The site on this DUF4304 domain-containing protein from Leptospira posed a problem of mixed chemistry. Its strands carried acidic, small polar and aromatic side chains, while neighbouring helices and loops added lysines and arginines. A binder had to cover the nonpolar surface without leaving buried polar groups short of partners.

Target sequence: MQGNTFTQTFKTVEAKINPQITKLGFKLANIHTSETQNTMAVFASANYIENSKYYFLKCQKRFISLNIAPLRLDLSLDFGWGKKSYTIYELYELEGNFKFPKRKYNLYEAMYDEYQLQAEFERLLKVFIGCSNRFLANDKTLEHDLQEQRSRKSIISENEIIFKKAEKAFKNQLWGEVVSLLSDKKKYLNNLNQKRLQFAKKKMQKIK

Starting binder, a 78-residue minibinder with three helices: MLSEEEAIYYLRFIRRQIFLYRFYQREDLSKEEKLADLKELLRLAEFLRKNVSDEEFFADFKQSAKEIRRLIKKLKNQ

Predicted starting complex, target first:
Amino acid sequence: MQGNTFTQTFKTVEAKINPQITKLGFKLANIHTSETQNTMAVFASANYIENSKYYFLKCQKRFISLNIAPLRLDLSLDFGWGKKSYTIYELYELEGNFKFPKRKYNLYEAMYDEYQLQAEFERLLKVFIGCSNRFLANDKTLEHDLQEQRSRKSIISENEIIFKKAEKAFKNQLWGEVVSLLSDKKKYLNNLNQKRLQFAKKKMQKIK
Amino acid sequence: MLSEEEAIYYLRFIRRQIFLYRFYQREDLSKEEKLADLKELLRLAEFLRKNVSDEEFFADFKQSAKEIRRLIKKLKNQ
């Protein structure tokens, strides 16, 4: 095949996307590509770092990165501060008030087609711009909110077994067990489990 | 040996994949495709762990490998 490699396609598309990112106050710091099976990583990445007037400060700089990984079917935009990165999906979950535009192209094919790749990166960049007011304003509370969102998801995930046990107990009318399993988890209950807890508490009161 | 910037990139990539599998479900992949992808991601994390000299990156890649093994085990039991 005499067509473009995915790294050639990426570099061409990145150059077309570059003005949209530099307009946000970021400059391209590096483009990194790997096609070597030895690293088990086949990817291309463009890393943008905020323009800084005080190069000597130890402040972690904001970054934006564009990435593709054909063997992982990964096409992404990440952002963050220094070593701490967040996905566009996390930003959208926190800040989005619009419908996330649906992907138009096959990811593998897009990584070898300049038009399709550009369209998919522009889709992600549009979402980022629509969600990034706090990030672009360098609002220091944004990272805290992103970390709290991750913490909440982790706590919910750690309690999946308990929530399943509570559902089984509720269906078997074991009201004491429902109360025992859910009472100290109130902050993390979905609407159904909140209703189940309250119903079980009422049943416990009626029994005694 | 990985440079600091290469290590940062790989750690971001691996952590993103782990979070996608934990919280965002990768509905575009079958179970078999997910298992194959996770096994390849594990090999990458182990390779990267062996190719950093910085103790923090070593610990970070080691932890990532543990999280990937947990994801593989969970997926096999579905």
């Amino acid at each position: 095949m005499q067509g473009n490699t995915f790294t050639q396609t990426f570099k061409t598309v990145e150059a077309k996307i570059n003005p949209q990112i530099t307009k946000l106050g970021f400059k391209l710091a590096n483009i990194h590509t790997s096609e070597t099976q030895n690293t088990m990583a086949v990817f291309a990445s463009a890393n943008y770092i905020e323009n800084s007037k005080y190069y000597f400060l130890k402040c972690q700089k904001r970054f934006i990165s564009l990435n593709i990984a054909p063997l992982r079917l990964d096409l992404s935009l990440d952002f963050g501060w220094g070593k701490k990165s967040y996905t566009i999906y996390e930003l959208y979950e926190l800040e989005g008030n619009f419908k996330f535009p649906k992907r138009k192209y096959n990811l593998y094919e897009a990584m070898y087609d300049e038009y399709q790749l550009q369209a998919e990166f522009e889709r992600l960049l549009k979402v980022f711009i629509g969600c990034s007011n706090r990030f672009l304003a360098n609002d220091k509370t944004l990272e805290h909110d992103l970390q709290e969102q991750r913490s909440r998801k982790s706590i919910i995930s750690e309690n999946e077994i308990i929530f399943k046990k509570a559902e089984k107990a509720f269906k078997n009318q074991l009201w004491g067990e429902v109360v025992s399993l859910l009472s100290d988890k109130k902050k993390y209950l979905n609407n159904l489990n909140q209703k189940r807890l309250q119903f079980a508490k009422k049943k416990m009161q009626k029994i005694k | 040996m990985l440079s600091e910037e290469e290590a940062i990139y790989y750690l971001r990539f691996i952590r993103r994949q782990i979070f996608l599998y934990r919280f965002y479900q990768r509905e575009d992949l079958s179970k078999e495709e997910k298992l194959a992808d996770l096994k390849e991601l594990l090999r990458l994390a182990e390779f990267l762990r062996k190719n950093v000299s910085d103790e923090e990156f070593f610990a970070d890649f080691k932890q990532s490998a543990k999280e990937i093994r947990r994801l593989i085990k969970k997926l096999k039991n579905q």

All structures and effects on binding came from a model that predicts and assesses interfaces, not from measurement. Each round edited the best design so far, called the reference, which was replaced only when a variant came out ahead. Residues belong to the binder unless assigned to the target.

## Round 1: R16N

Arg16, on helix 1, formed salt bridges with target Asp74 and Asp78, hydrogen-bonded to target Ser76 and lay against target Thr87. R16N came out far behind in the prediction. The binder could no longer be placed reliably, probably because asparagine lacked the reach and charge to engage the aspartates.

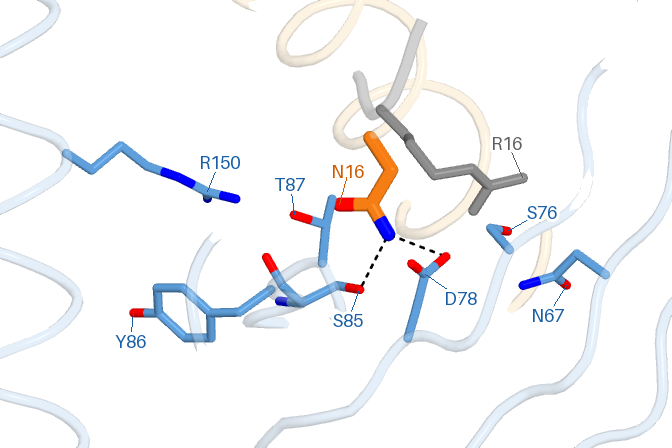
R16N near target Ser76, Asp78 and Thr87, with the old side chain gray, the new one orange and target residues blue. Only one of the repeated predictions is pictured each time, with dashes for its possible hydrogen bonds; some don't hold up in repeat predictions, and the text doesn't count them.

## Round 2: E6S and R12A

On helix 1, Glu6 touched target His32, while Arg12 met target Phe63 and Ser85 and hydrogen-bonded to the backbone of target Gly82. The pair came out behind, with an uncertain binding mode. Shorter side chains plausibly gave up these contacts, although neither edit could be blamed individually.

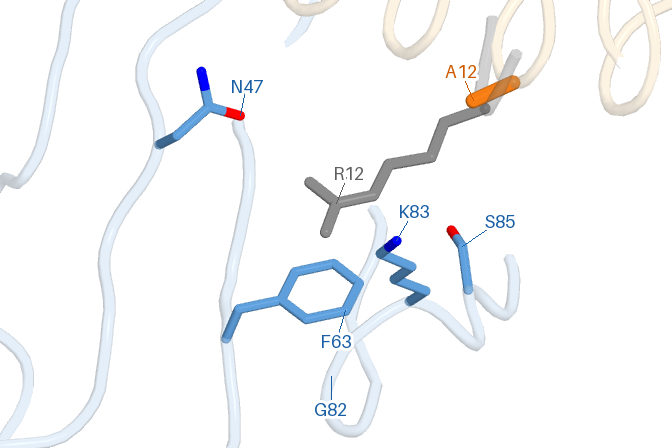
R12A beside target Phe63, Gly82 and Ser85.

## Round 3: R22K and D37N

Arg22 on helix 1 grazed target Ser154 and Ser157, and Asp37 on helix 2 formed a salt bridge with target Arg72. The prediction put this variant about level with the reference, and it was not kept. Lys22 and Asn37 only brushed target Ser157 and Arg72, respectively, suggesting that the lost salt bridge had contributed little.

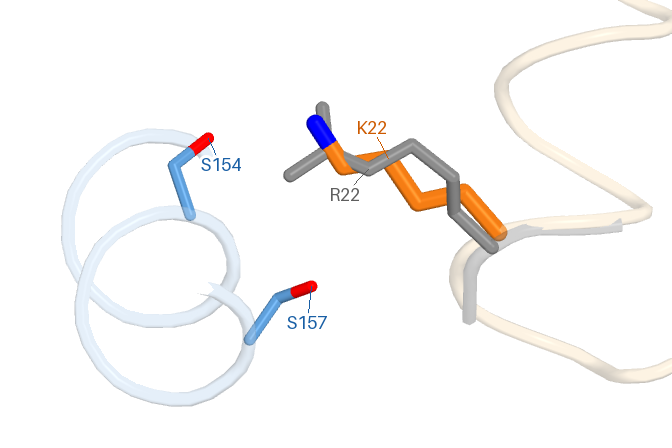
R22K with target Ser154 and Ser157.

## Round 4: F19Y and Y24L

Phe19 on helix 1 had no persistent target contact, and Tyr24 in the following loop rested on target Tyr89. Together the edits came out ahead, giving a new reference. Tyr19 lay against target Glu90 and Lys153 and hydrogen-bonded to target Glu93, while Leu24 still met target Tyr89. The added hydroxyl may have suited this charged patch, but the edits were not separated.

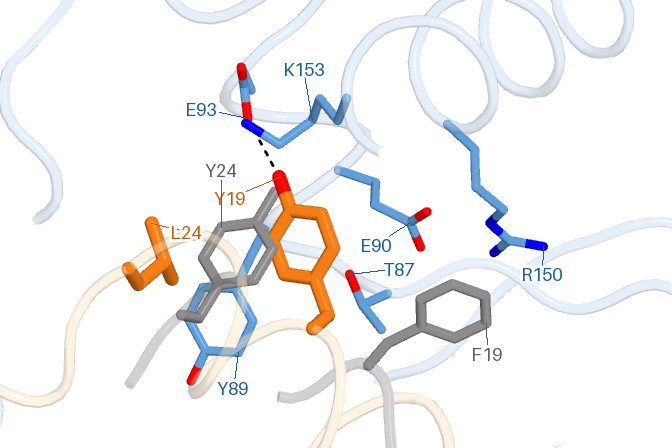
F19Y and Y24L among target Tyr89, Glu90, Glu93 and Lys153.

## Round 5: R12K, F13V and E56D

Arg12 contacted target Phe63 and Ser85, neighbouring Phe13 covered target Arg72 and Asp74, and Glu56 on helix 3 paired with target Lys83. This combination fell far behind in the prediction. No dependable placement emerged despite the conserved charges, so lost bulk or altered side-chain geometry was a likelier cause.

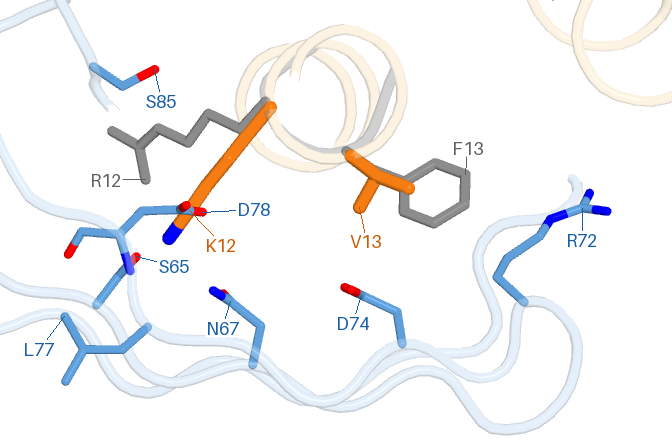
R12K and F13V, laid onto the earlier design's pose, near target Arg72, Asp74 and Ser85.

## Round 6: Y10A, R22T and F23Q

Along helix 1, Tyr10 touched target Ala41 and Phe43 and hydrogen-bonded to the backbone of target Met40. Arg22 hydrogen-bonded to target Ser154 and Ser157, and Phe23 leaned on target Lys153. The variant came out behind. The binder shifted, and Ala10 and Thr22 made no lasting contacts, although Gln23 hydrogen-bonded to target Lys153. That bond apparently could not offset the combined losses.

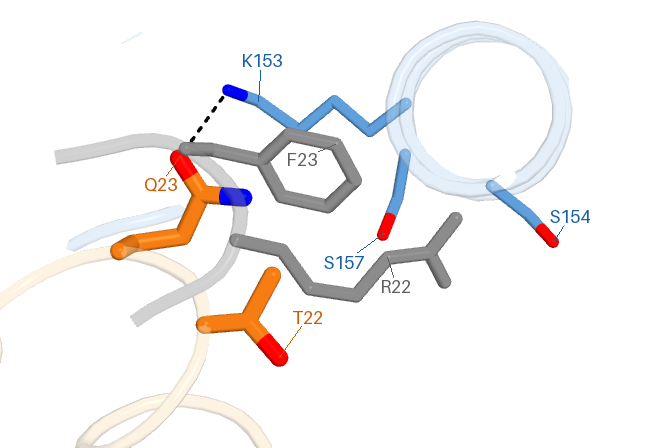
F23Q and R22T beside target Lys153, Ser154 and Ser157.

## Round 7: Y19K, L20I and L44M

Tyr19 engaged target Glu90, Glu93 and Lys153, adjacent Leu20 touched target Tyr89, and Leu44 on helix 2 met target Met40 and Arg72. The prediction placed these edits behind the reference. In a shifted pose, Lys19 merely grazed target Thr87, Ile20 met target Asp74, and Met44 retained target Met40. Losing the tyrosine's contacts may have contributed, as lysine found no salt bridge to replace them.

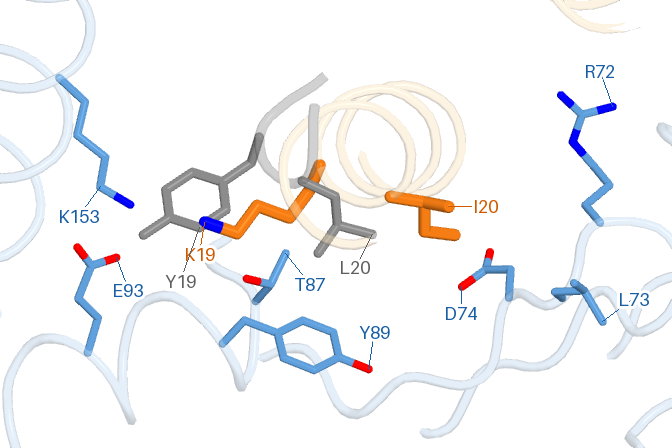
Y19K and L20I with target Asp74, Thr87, Tyr89 and Glu93.

## Round 8: L2I, R12E and K74V

Leu2, in the N-terminal loop, touched target Thr39, Arg12 lay against target Phe63 and Ser85, and Lys74 on helix 3 formed a salt bridge with target Glu160. The variant came out far behind and could not be docked with confidence. Glu12 may have been repelled by nearby target Asp78, though removal of the lysine could also have mattered.

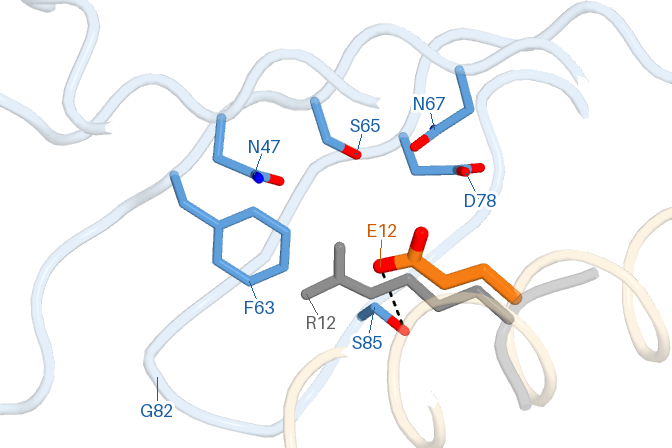
R12E near target Phe63, Asp78 and Ser85.

## Round 9: R22K, L29F and D37N

Arg22 hydrogen-bonded to target Ser154 and Ser157. Neither Asp37 nor Leu29, in the loop between helices 1 and 2, had a stable target contact in this reference. The trio came out ahead in the prediction and was carried forward. Phe29 settled against target Arg72 and Leu73, Lys22 bonded to target Ser154, and Asn37 brushed target Arg72. Because the other edits had made little difference in round 3, albeit on an earlier reference, the new ring was the likeliest source of the gain.

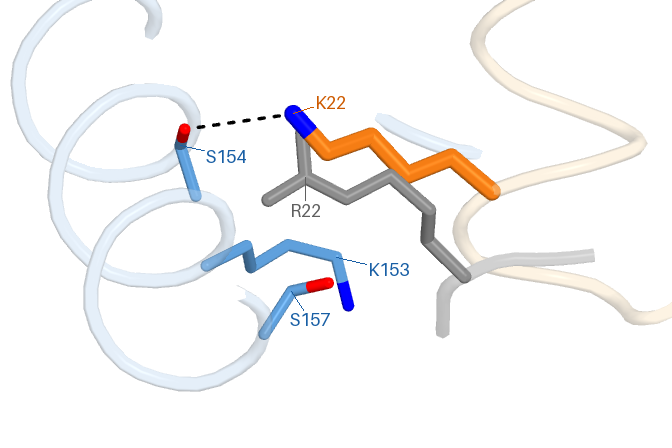
R22K alongside target Lys153, Ser154 and Ser157.

## Round 10: F23E and L44V

Phe23 covered target Lys153 and Ser154, and Leu44 touched target Met40. Replacing both left the design far behind. Glu23 formed a salt bridge with target Lys153, but Val44 lost touch with the target, and the bridge from Glu40 to target Arg72 disappeared. The new ion pair was probably poor compensation for the lost nonpolar contact.

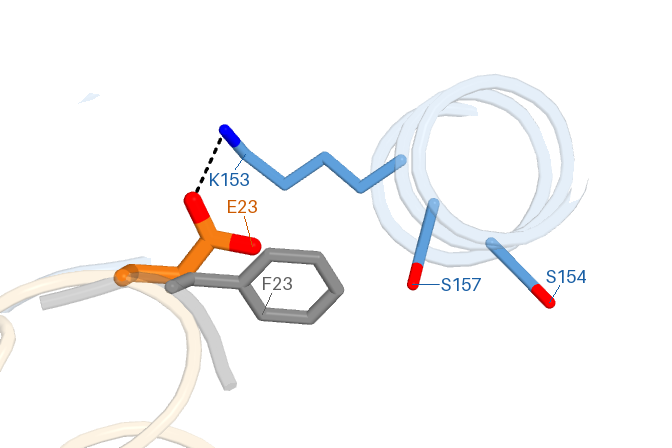
F23E with target Lys153, Ser154 and Ser157.

## Round 11: Y9L, F23I and F57S

Tyr9 on helix 1 sat against target Phe43 and Ser45, Phe23 against target Lys153 and Ser154, and Phe57 on helix 3 against target Lys83. In the prediction, the variant came out far behind. The binder adopted another pose, with Leu9 at target Ser157 and Glu158 and both Ile23 and Ser57 disengaged. The widely spaced rings may have jointly fixed its orientation.

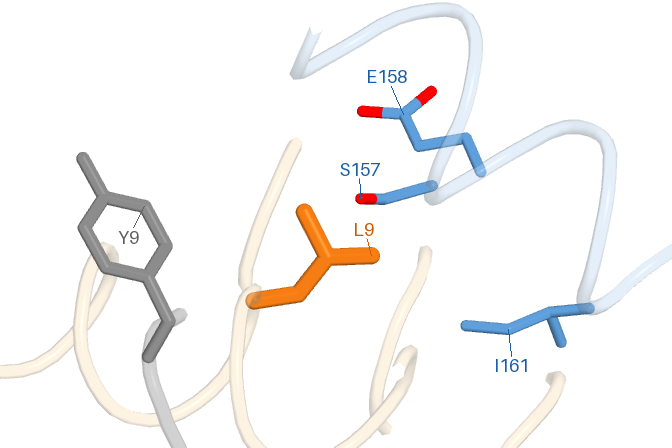
Y9L near target Ser157, Glu158 and Ile161, with the old binder laid onto the new pose.

## Round 12: L24F and F29L

In the loop after helix 1, Leu24 contacted target Tyr89, and Phe29 contacted target Arg72 and Leu73. The swap came out far behind. Phe24 still reached target Tyr89, whereas Leu29 held no contact and Asp28 lost target Leu73. Together with round 9, this pointed to the value of a ring at position 29, without excluding a cost from L24F.

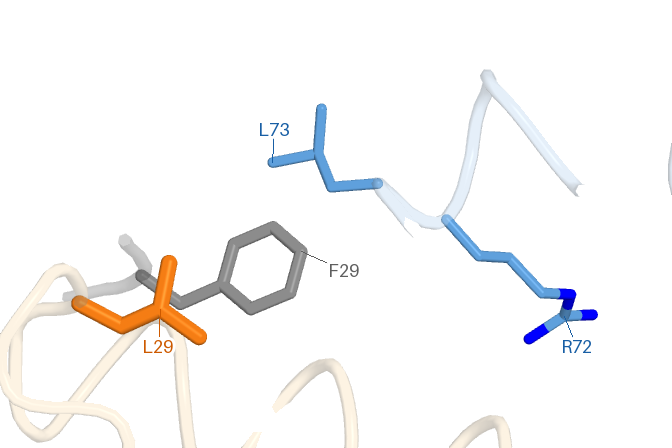
F29L beside target Arg72 and Leu73.

## Round 13: R16Q

Arg16 bridged target Asp74 and Asp78, hydrogen-bonded to target Ser76, and touched target Asn67 and Thr87. Glutamine put the design far behind in the prediction, with no trustworthy pose. Although longer than asparagine, it was still neutral and presumably could not replace a guanidinium group between carboxylates.

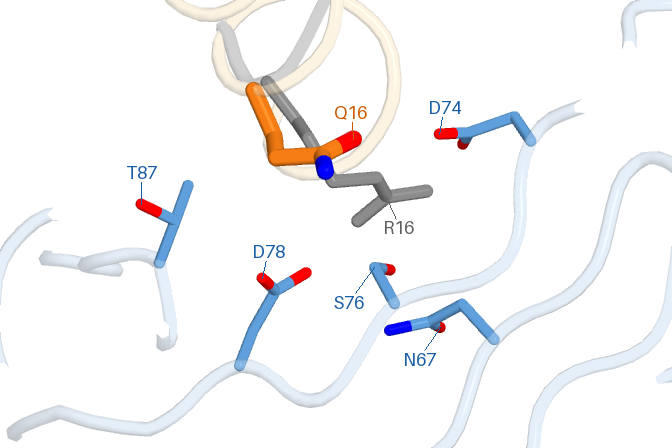
R16Q among target Asp74, Ser76 and Asp78.

## Round 14: Y9H

Tyr9 rested on the target's strands at Phe43 and Ser45. Y9H came out ahead and entered the reference. His9 preserved those contacts, added target His32, and hydrogen-bonded to target Asn30 and Ser45. The smaller ring, with nitrogens able to donate or accept hydrogen bonds, seemed better matched to this partly polar patch.

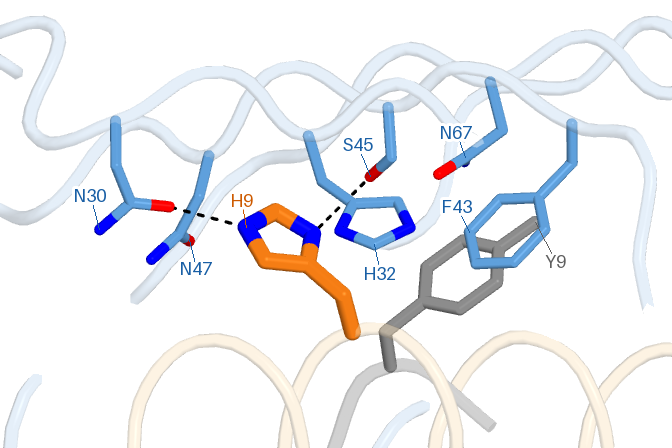
Y9H with target Asn30, His32, Phe43 and Ser45.

## Round 15: R12Y

Arg12 touched target Phe63 and hydrogen-bonded to target Asn47 and the backbone of target Gly82. The edit came out roughly even, so arginine stayed. Tyr12 kept the backbone bond and lay against target Asn47, Phe63, Lys83 and Ser85. Positive charge thus appeared dispensable here when another large, hydrogen-bonding side chain filled the space.

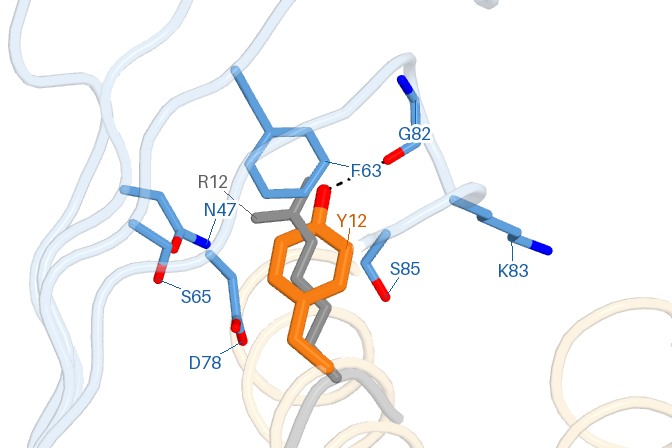
R12Y near target Asn47, Phe63, Gly82 and Lys83.

## Round 16: R16V

Arg16 still joined target Asp74, Ser76 and Asp78 and contacted target Asn67. With valine, the design came out far behind, and its placement became unreliable. A short, branched hydrocarbon offered the aspartates neither charge nor hydrogen bonds, which probably explained the loss.

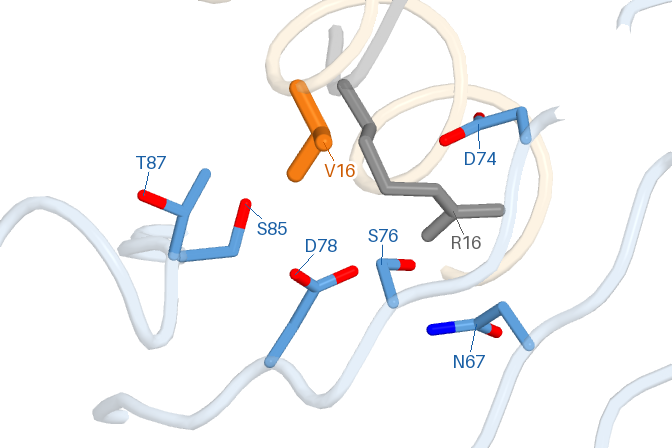
R16V beside target Asn67, Asp74, Ser76 and Asp78.

## Round 17: R12Y, A59E and R70K

Arg12 engaged target Asn47, Phe63 and Gly82, while Ala59 and Arg70 on helix 3 made no sustained target contact. The prediction left the variant about level, and the reference stood. Tyr12 repeated its round 15 contacts, and Glu59 and Lys70 stayed off the interface, which likely explained their lack of effect.

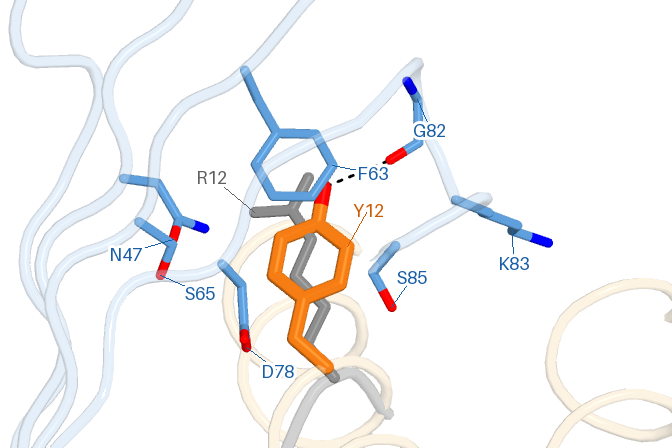
R12Y with target Asn47, Phe63, Gly82 and Ser85.

## The resulting design and the site's preferences

The round 14 design was the best overall, carrying Y9H, F19Y, R22K, Y24L, L29F and D37N. It came out far ahead of the start in the prediction, with a confidently modelled interface.

Final sequence: MLSEEEAIHYLRFIRRQIYLYKFLQREDFSKEEKLANLKELLRLAEFLRKNVSDEEFFADFKQSAKEIRRLIKKLKNQ

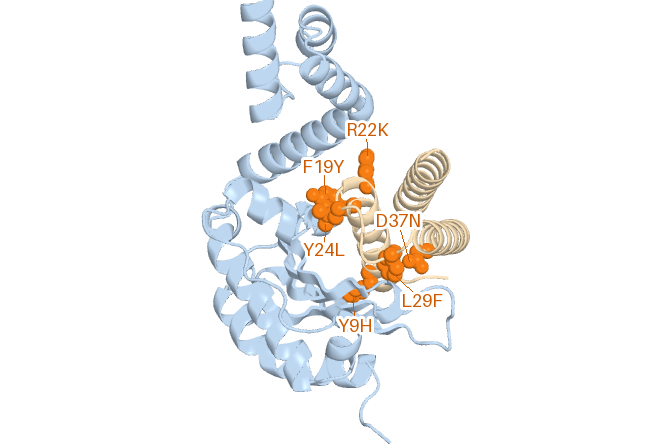
The whole final complex, with the target pale blue, the binder pale orange and side chains that differ from the start as orange spheres.

The predictions favored an interface carried by helix 1, with Arg16 facing target Asp74, Ser76 and Asp78. Single edits also supported histidine over tyrosine at position 9, beside target Asn30 and Ser45, and either arginine or tyrosine as a large hydrogen-bond donor at position 12.

Less directly, combined edits favored aromatic rings: Phe29 against target Arg72 and Leu73, Tyr19 by target Glu90, Phe23 on target Lys153, and Tyr10 and Phe13 over target Phe43. They also supported keeping Leu44 against target Met40. Positions 22, 37, 59 and 70 tolerated some change. The predictions argued against a shorter, neutral residue at position 16 and, more tentatively, against alanine, lysine or glutamate at position 12 or trading interface rings for aliphatic or polar chains, even where a new hydrogen bond or salt bridge formed.